# Nanobody variants against sulfurtransferase TusB

The target was sulfurtransferase TusB from Gammaproteobacteria: MILHTVNKPPSHAALSDCLAVMASDDLMLLIEDGVYCLHEVSGDSRVHVLTPDLEARGLWDRLPAELTAVDYAGFVGLCTRVNKIKTWA

The starting nanobody, numbered sequentially along its chain: EVQLVESGGGLVQPGGSLRLSCAASGYTYIIIGIGWYRQAPGKGREFVAAIDLEGNTWYADSVKGRFTISRDNSKNTVYLQMNSLRAEDTAVYYCAAITVYSAEFIYWGQGTQVTVSS

A model of the two together, with the target as the first chain:
């Protein structure tokens, strides 16, 4: 089980490259500018979004209901569930 | 960048105790949590325990009730108290710093050997 982090907006290949290789039991966390990908992945239960980065960009009210927002403690919690973290930048 | 130094590993009898320490230095303000992972010979690395900035703790099911993670009140030092040790706890224990706003989201220590053997 891998936690994938995406920190680039949807105009970058990072999200599509990540989705192409993610296993069904992998997790994704959108961080920094990657939070702009939120509507691209709104139906994917593997995807989480970092709350401080949503708030910093004024995107909190636009979070789709099916996506899970996590704070920093939630980020630590995700890391404890996986044996590898992969960065898509 | 962040540097991690583990200490406290060694040889111990079954049922015994050890206390591991992990001291973080460098750009420690980016750390949101510190934890322990372990790797036994021929196995993958597995989560053991973690603690965050607010004092929340996580434990693997295999160590709950036996291991306790804690943090120094003013330092980036984390302790793992390991009680009731079993042969299956034998592994290299790695400290891990979980960070934000860095090219690396986890920084690893070099590891400390824990051996539980009669």
């Amino acid at each position: 089980m891998i936690l994938h982090t995406v920190n680039k907006p949807p105009s970058h290949a990072a999200l599509s490259d990540c989705l192409a290789v993610m296993a069904s039991d992998d997790l994704m966390l959108l961080i920094e500018d990657g939070v702009y990908c939120l509507h691209e992945v709104s139906g994917d239960s593997r995807v989480h979004v970092l709350t401080p980065d949503l708030e910093a960009r004024g995107l909190w009210d636009r979070l789709p209901a099916e996506l899970t927002a996590v704070d920093y403690a939630g980020f630590v919690g995700l890391c404890t569930r996986v044996n590898k973290i992969k960065t898509w930048a | 960048e962040v540097q991690l130094v583990e200490s406290g590993g060694g040889l111990v009898q079954p049922g015994g105790s050890l206390r591991l320490s992990c001291a973080a230095s460098g750009y420690t303000y980016i750390i949101i949590g510190i934890g322990w992972y372990r790797q036994a010979p021929g196995k993958g690395r597995e989560f053991v325990a973690a603690i965050d900035l607010e004092g929340n703790t996580w434990y693997a099911d295999s160590v709950k009730g036996r291991f306790t993670i804690s943090r120094d009140n003013s330092k980036n030092t984390v302790y793992l108290q390991m009680n009731s040790l079993r042969a299956e706890d034998t592994a290299v224990y790695y400290c891990a710093a979980i960070t934000v706003y860095s090219a690396e989201f986890i920084y690893w220590g070099q590891g400390t050997q824990v051996t539980v053997s009669s």

All structures and binding effects described here were predicted by computer, not measured in a laboratory.

## Variant 1: Y101F

Y101F, in CDR3, left predicted binding about the same. The tyrosine had hydrogen-bonded to target Y72, whereas phenylalanine, lacking the hydroxyl, only grazed target E32 and Y72. Binder I98 picked up a contact with target F75, which may have offset the loss. The starting design remained the running best.

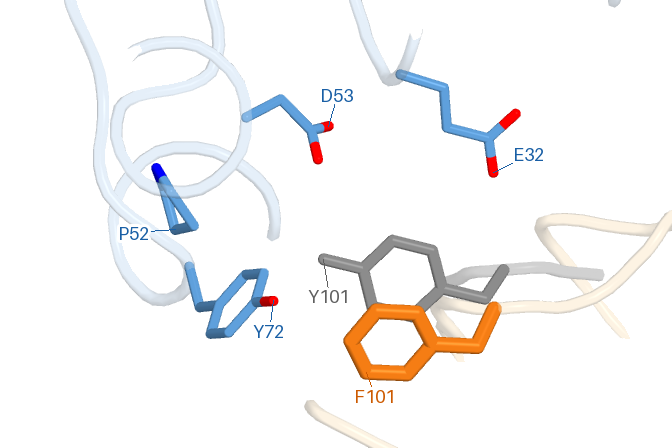
Y101F near target E32, P52, D53 and Y72, with the old side chain in gray, the new one in orange and target residues in blue. Only one of the repeated predictions is pictured each time, with dashes for its possible hydrogen bonds; a bond that most other predictions lack is treated as absent in the text.

## Variant 2: F105L

With F105L in CDR3, predicted binding was stronger. Phenylalanine had lain against target T5, I31, F75 and T87, and leucine kept only T5 and I31. However, binder W58 now reached target A73, and binder I98 reached target F75. A smaller side chain may have let the rest of the nanobody settle closer. L105 was carried into the running best.

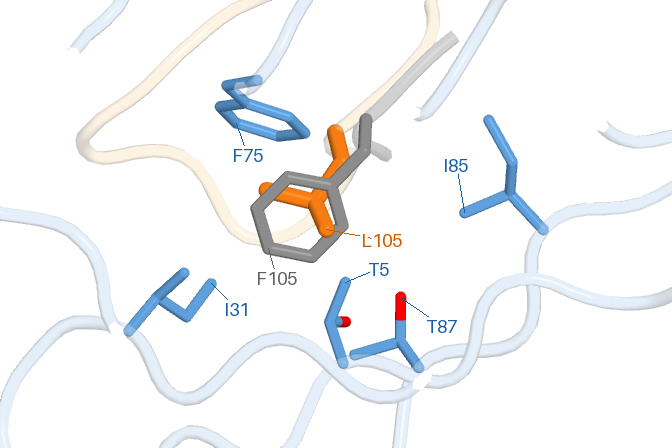
F105L beside target T5, I31, F75, I85 and T87.

## Variant 3: D52T and V100Y

Predicted affinity fell sharply with D52T in CDR2 and V100Y in CDR3. Threonine rested against target A73 and V76, which aspartate had only brushed. Valine had sat on target Y72 and F75, while the larger tyrosine left F75, lay against L50, D53 and Y72, and hydrogen-bonded to D53.

Meanwhile, binder Y101 lost its bond to target Y72, and binder I98 lost target F75. The new ring may have displaced its CDR3 neighbors, though the effects of the two changes could not be separated. Neither was kept.

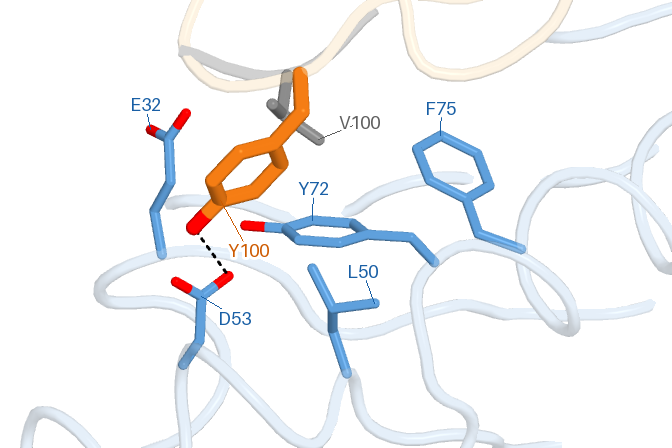
V100Y among target E32, L50, D53, Y72 and F75.

## Variant 4: I106Y

The CDR3 change I106Y was predicted to destabilize the complex. Tyrosine preserved isoleucine's contact with target I85 and added a hydrogen bond to the backbone of target C79. But binder I98 came away from target F75, and binder L105 from target I31. Fitting the ring probably cost more in nearby packing than the bond returned, and I106 stayed.

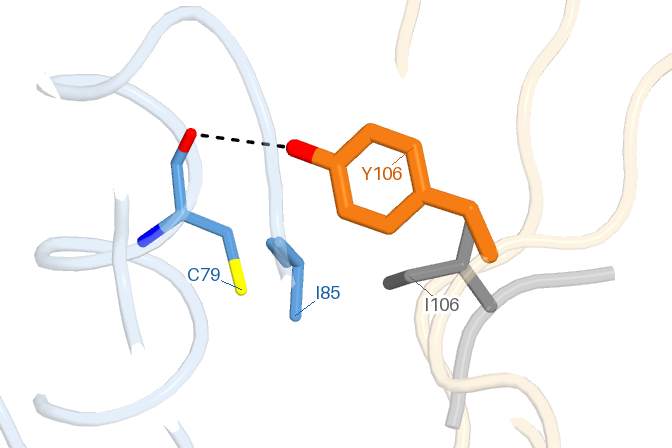
I106Y next to target C79 and I85.

## Variant 5: D52T and T99Q

Pairing D52T with T99Q in CDR3 gave weaker predicted binding. T52 again lay against target A73 and V76. Binder T99 had been in light contact with target F75, but glutamine found no lasting partner. Binder I98 also lost target F75, and binder L105 lost target I31. Loosened CDR3 packing was a plausible cause, although either change could have been responsible. Both were dropped.

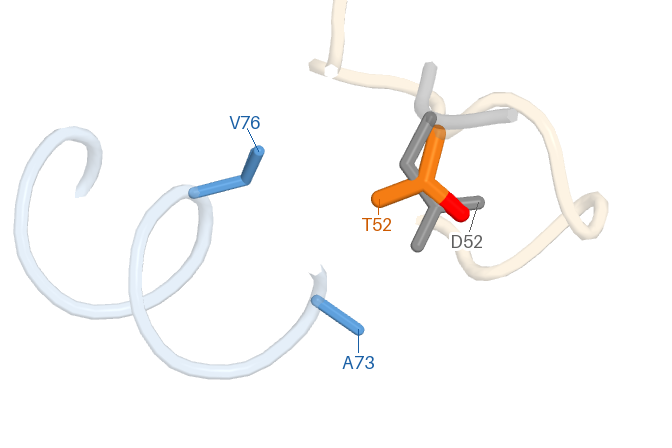
D52T facing target A73 and V76.

## Variant 6: Y101A and S102D

Predicted affinity fell when CDR3 received Y101A and S102D. Alanine gave up the hydrogen bond to target Y72 and merely skimmed target E32. Aspartate at 102 stayed at the edge of E32, as serine had, but brought a negative charge near an acidic residue. Removal of the ring, charge repulsion or both could explain the result. The running best was unchanged.

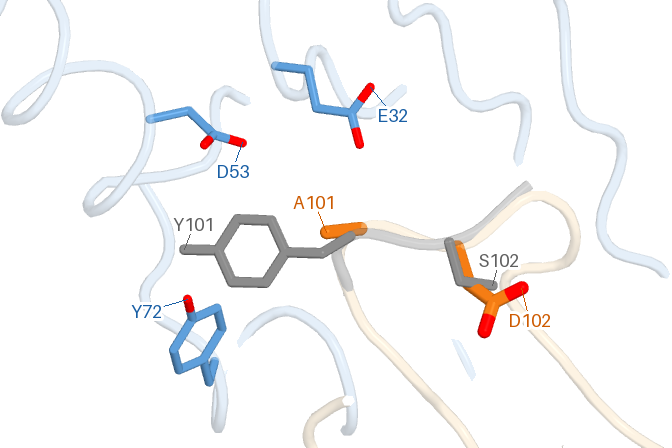
Y101A and S102D near target E32, D53 and Y72.

## Variant 7: A103K and L105H

Together, A103K and L105H in CDR3 were predicted to stabilize the complex. Alanine had had no consistent contact, while K103 hydrogen-bonded to target T87 through backbone atoms, so there was no clear role for its charge. Leucine had touched target T5 and I31. Histidine instead hydrogen-bonded to target T5 and T87 and packed against T5, F75 and I85.

Those target strands mix hydroxyl groups with hydrophobic surface, which seems well suited to a small polar ring. Binder Y101 also settled against target L50, D53 and Y72. The gain belonged to the pair, and both changes entered the running best.

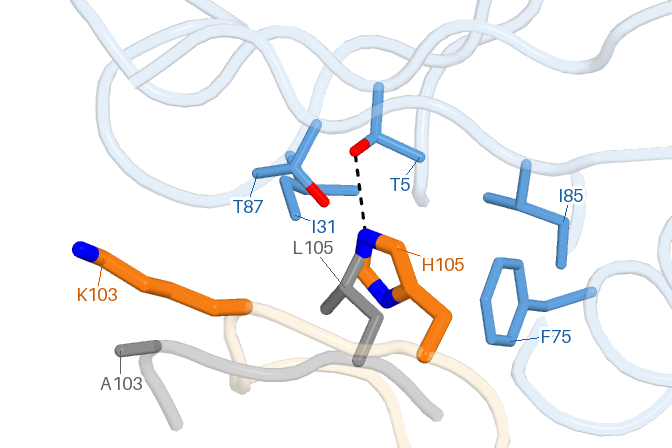
L105H and A103K with target T5, I31, F75, I85 and T87.

## Variant 8: I32A and Y101F

Combining I32A in CDR1 with Y101F weakened predicted binding. Isoleucine had covered Y72, F75 and V76 on a target helix, whereas alanine scarcely reached Y72 and V76. Binder Y101 by now lay against target E32, L50, D53 and Y72, with hydrogen bonds to D53 and Y72. Phenylalanine retained just the packing on Y72, and binder H105 lost its bond to target T87. Both changes thinned the interface, so both may have contributed. Neither was retained.

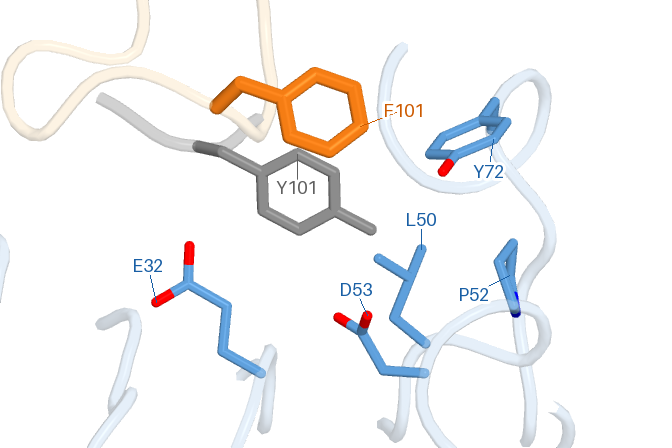
Y101F surrounded by target E32, L50, P52, D53 and Y72.

## Variant 9: D52E

On its own, D52E lowered predicted affinity. Glutamate pressed against target A73 and V76, where aspartate had made only glancing contact. The added contact did not explain the decline, but a longer side chain may have pushed a charge against nonpolar surface with nothing to pair with it. D52 stayed.

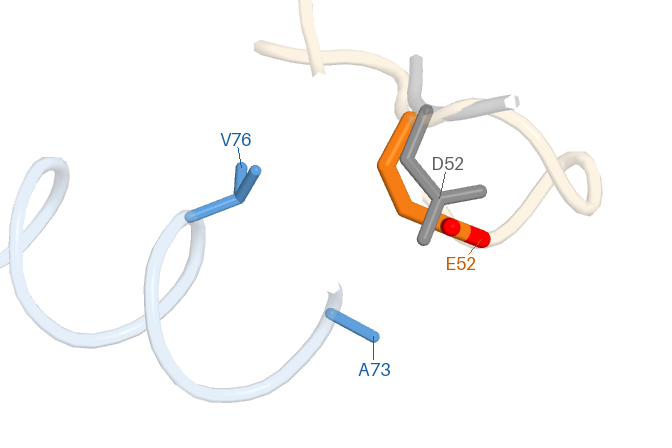
D52E alongside target A73 and V76.

## Variant 10: I32V

Predicted binding grew stronger with I32V. Valine touched the same target residues as isoleucine, Y72, F75 and V76, so the contacts offered no explanation. Possibly it covered this hydrophobic patch with less crowding, being one carbon smaller and still branched. V32 joined the running best.

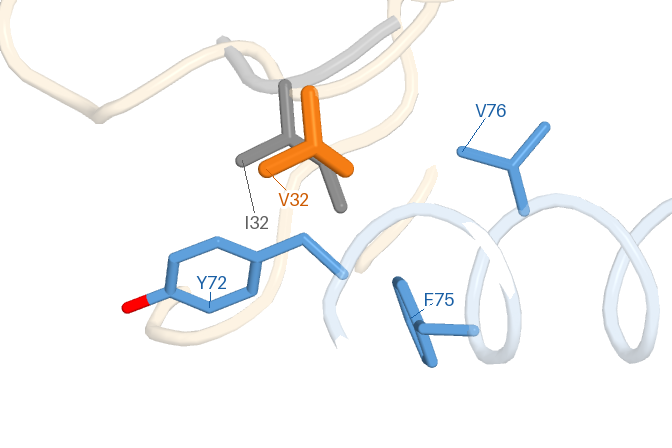
I32V against target Y72, F75 and V76.

## Variant 11: V32I, I98T and Y101F

The combination of V32I, I98T and Y101F made predicted binding far weaker. No reliable bound arrangement emerged, so the new contacts were unknown. Before the changes, binder V32 had rested on target Y72, F75 and V76, and binder I98, in CDR3, on target F75, V76 and C79. Binder Y101 had hydrogen-bonded to target D53 and Y72.

The variant reversed a favorable change, put a small polar residue on hydrophobic surface and removed a bonding hydroxyl. These costs may have added up, and all three changes were discarded.

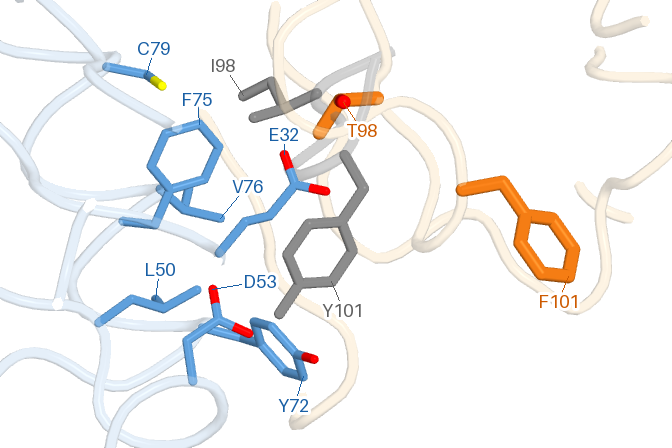
Y101F and I98T laid onto the earlier design's pose, with target E32, L50, D53, Y72, F75, V76 and C79.

## Variant 12: Y101F

Made alone on the running best, Y101F was predicted to destabilize the complex. Tyrosine's packing and its hydrogen bonds to target D53 and Y72 gave way to a backbone hydrogen bond with target E32. Binder H105 also shifted, gaining target I31 and losing I85.

The same change had been neutral in variant 1, when Y101 was much less engaged. Its hydroxyl apparently became valuable once the ring had settled between target D53 and Y72. Y101 was kept.

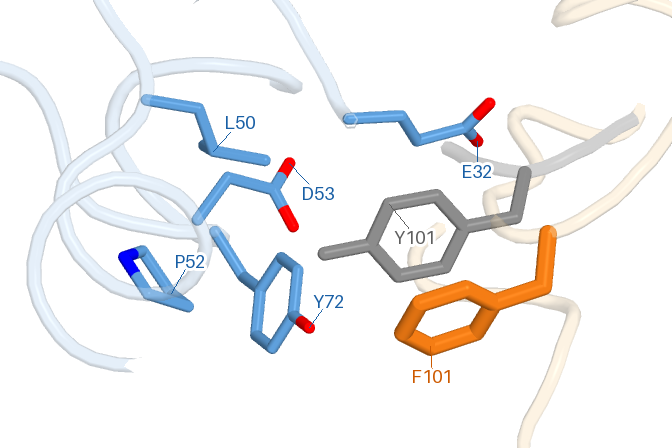
Y101F with target E32, L50, P52, D53 and Y72.

## Variant 13: E54H, W58Y and I98Y

Predicted affinity rose with E54H and W58Y in CDR2 plus I98Y in CDR3. Glutamate had made no sustained contact, but histidine leaned on target A73. Tryptophan had lain across target A73, V76, G77 and T80. Tyrosine kept V76, G77 and T80 and hydrogen-bonded to the backbone of A73. At 98, tyrosine held on to target V76 and C79 while giving up F75.

Binder D52 now packed against target A73 and V76, and binder L53 against target Y72. This suggested that CDR2 had moved closer to the helix, perhaps helped by a slimmer ring at 58 and the loss of a charge at 54. No change was tested alone, and all three went into the running best.

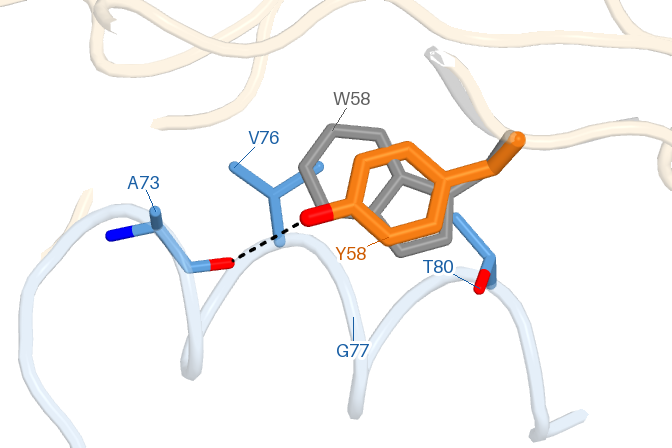
W58Y along target A73, V76, G77 and T80.

## Variant 14: G33I

G33I, in CDR1, caused a steep fall in predicted affinity. Glycine had been just within reach of target V76, and with isoleucine the complex could not be modelled with confidence. A branched side chain may have collided with the target helix or distorted the nanobody itself, though there was no dependable structure to confirm either. G33 stayed.

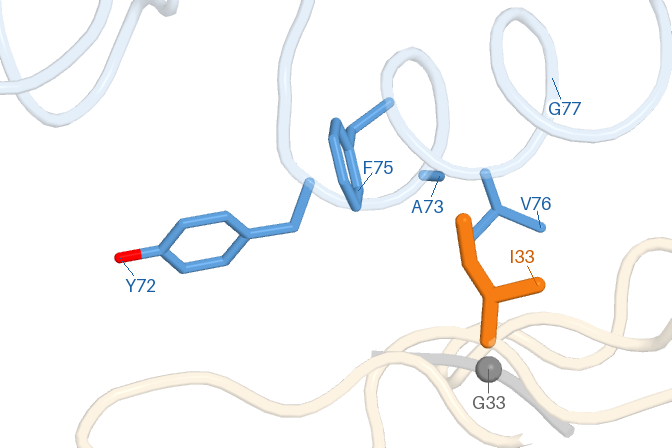
G33I laid onto the earlier design's pose, near target Y72, A73, F75, V76 and G77.

## Variant 15: Y101K

Predicted binding was weaker with Y101K. Lysine might seem a natural partner for the acidic target residues E32 and D53, but it hardly touched them. The tyrosine's packing and its bonds to target D53 and Y72 disappeared, as did the bond from binder H105 to target T87. A flexible charged chain apparently could not replace a ring that positioned a hydroxyl, so Y101 remained.

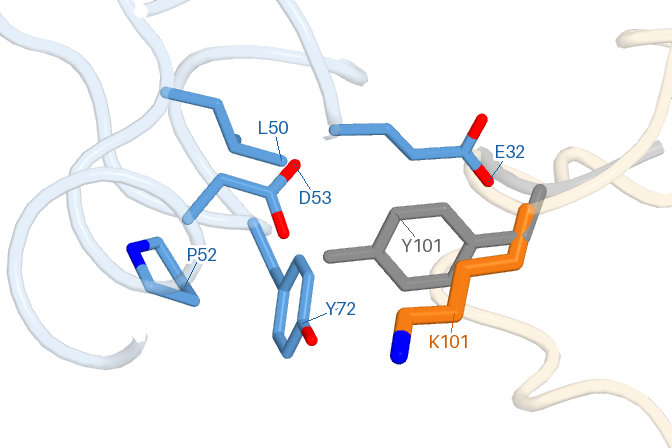
Y101K near target E32, L50, P52, D53 and Y72.

## Variant 16: D52E, Y58R and Y101F

D52E, Y58R and Y101F together were predicted to destabilize the complex severely. E52 touched target V76 but lost A73. Arginine preserved Y58's hydrogen bond to the backbone of target A73, yet kept only G77 among its packing partners, leaving V76 and T80. F101 lost the tyrosine's hydrogen bonds and just brushed target E32 and Y72.

Binder V32 also withdrew from target V76, and binder L53 from target Y72 and A73, as though the nanobody were lifting off the helix. D52E and Y101F had each been unfavorable alone on earlier designs, so the share due to arginine was unclear. None was kept.

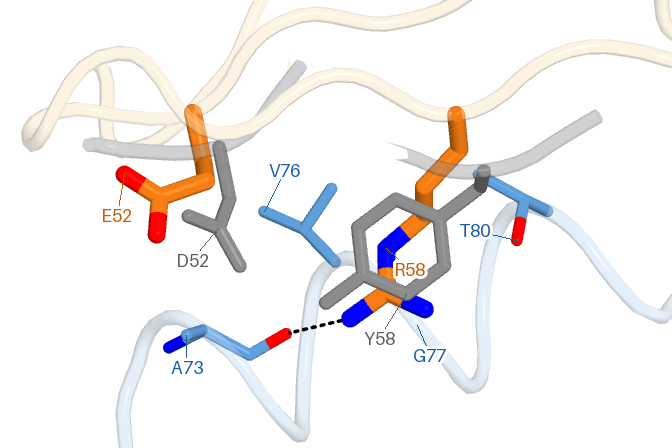
Y58R and D52E beside target A73, V76, G77 and T80.

## The final design

Variant 13 was the best overall, with far stronger predicted binding than the start and a confidently modelled interface. It carried I32V, E54H, W58Y, I98Y, A103K and F105H, the last by way of leucine.

Its sequence: EVQLVESGGGLVQPGGSLRLSCAASGYTYIIVGIGWYRQAPGKGREFVAAIDLHGNTYYADSVKGRFTISRDNSKNTVYLQMNSLRAEDTAVYYCAAYTVYSKEHIYWGQGTQVTVSS

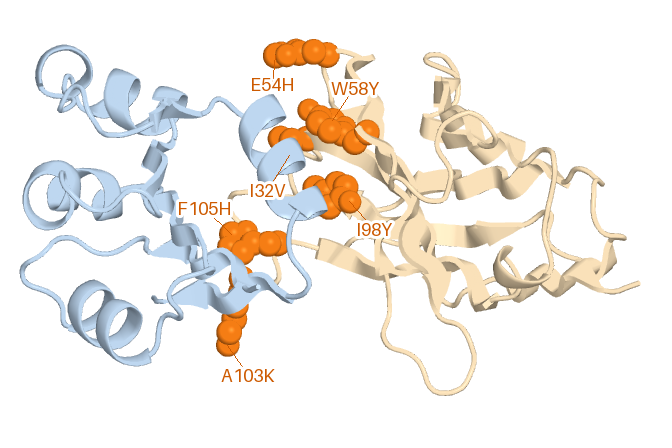
The whole final complex, with the target in pale blue, the binder in pale orange and side chains that differ from the start as orange spheres.

## What TusB wants from a binder

The predictions favored close, largely hydrophobic coverage of the target helix from Y72 to T80. On the binder, that meant compact valines at 32 and 100 against target Y72 and F75, and room left by glycine at 33. Binder D52, L53 and H54 gathered around target A73, while Y58, Y98 and framework F47 covered the stretch from target V76 to T80. H54, Y58 and Y98 were supported only as a group.

On either side of that helix, the predictions favored rings that both pack and hydrogen-bond. Binder Y101 served target D53 and Y72. Binder H105, introduced with K103, served target T5 and T87, with binder I106 resting on target I85.

The modelled results argued against isoleucine at binder position 33, glutamate at 52, tyrosine at 106, and replacing Y101 once it was well seated. Alanine at 32, threonine at 52 or 98, arginine at 58, glutamine at 99, tyrosine at 100 and aspartate at 102 appeared only in unfavorable combinations, so the case against each was less certain. Overall, the predictions tended to favor changes that drew neighboring residues onto the target over those that gained a local contact at their neighbors' expense.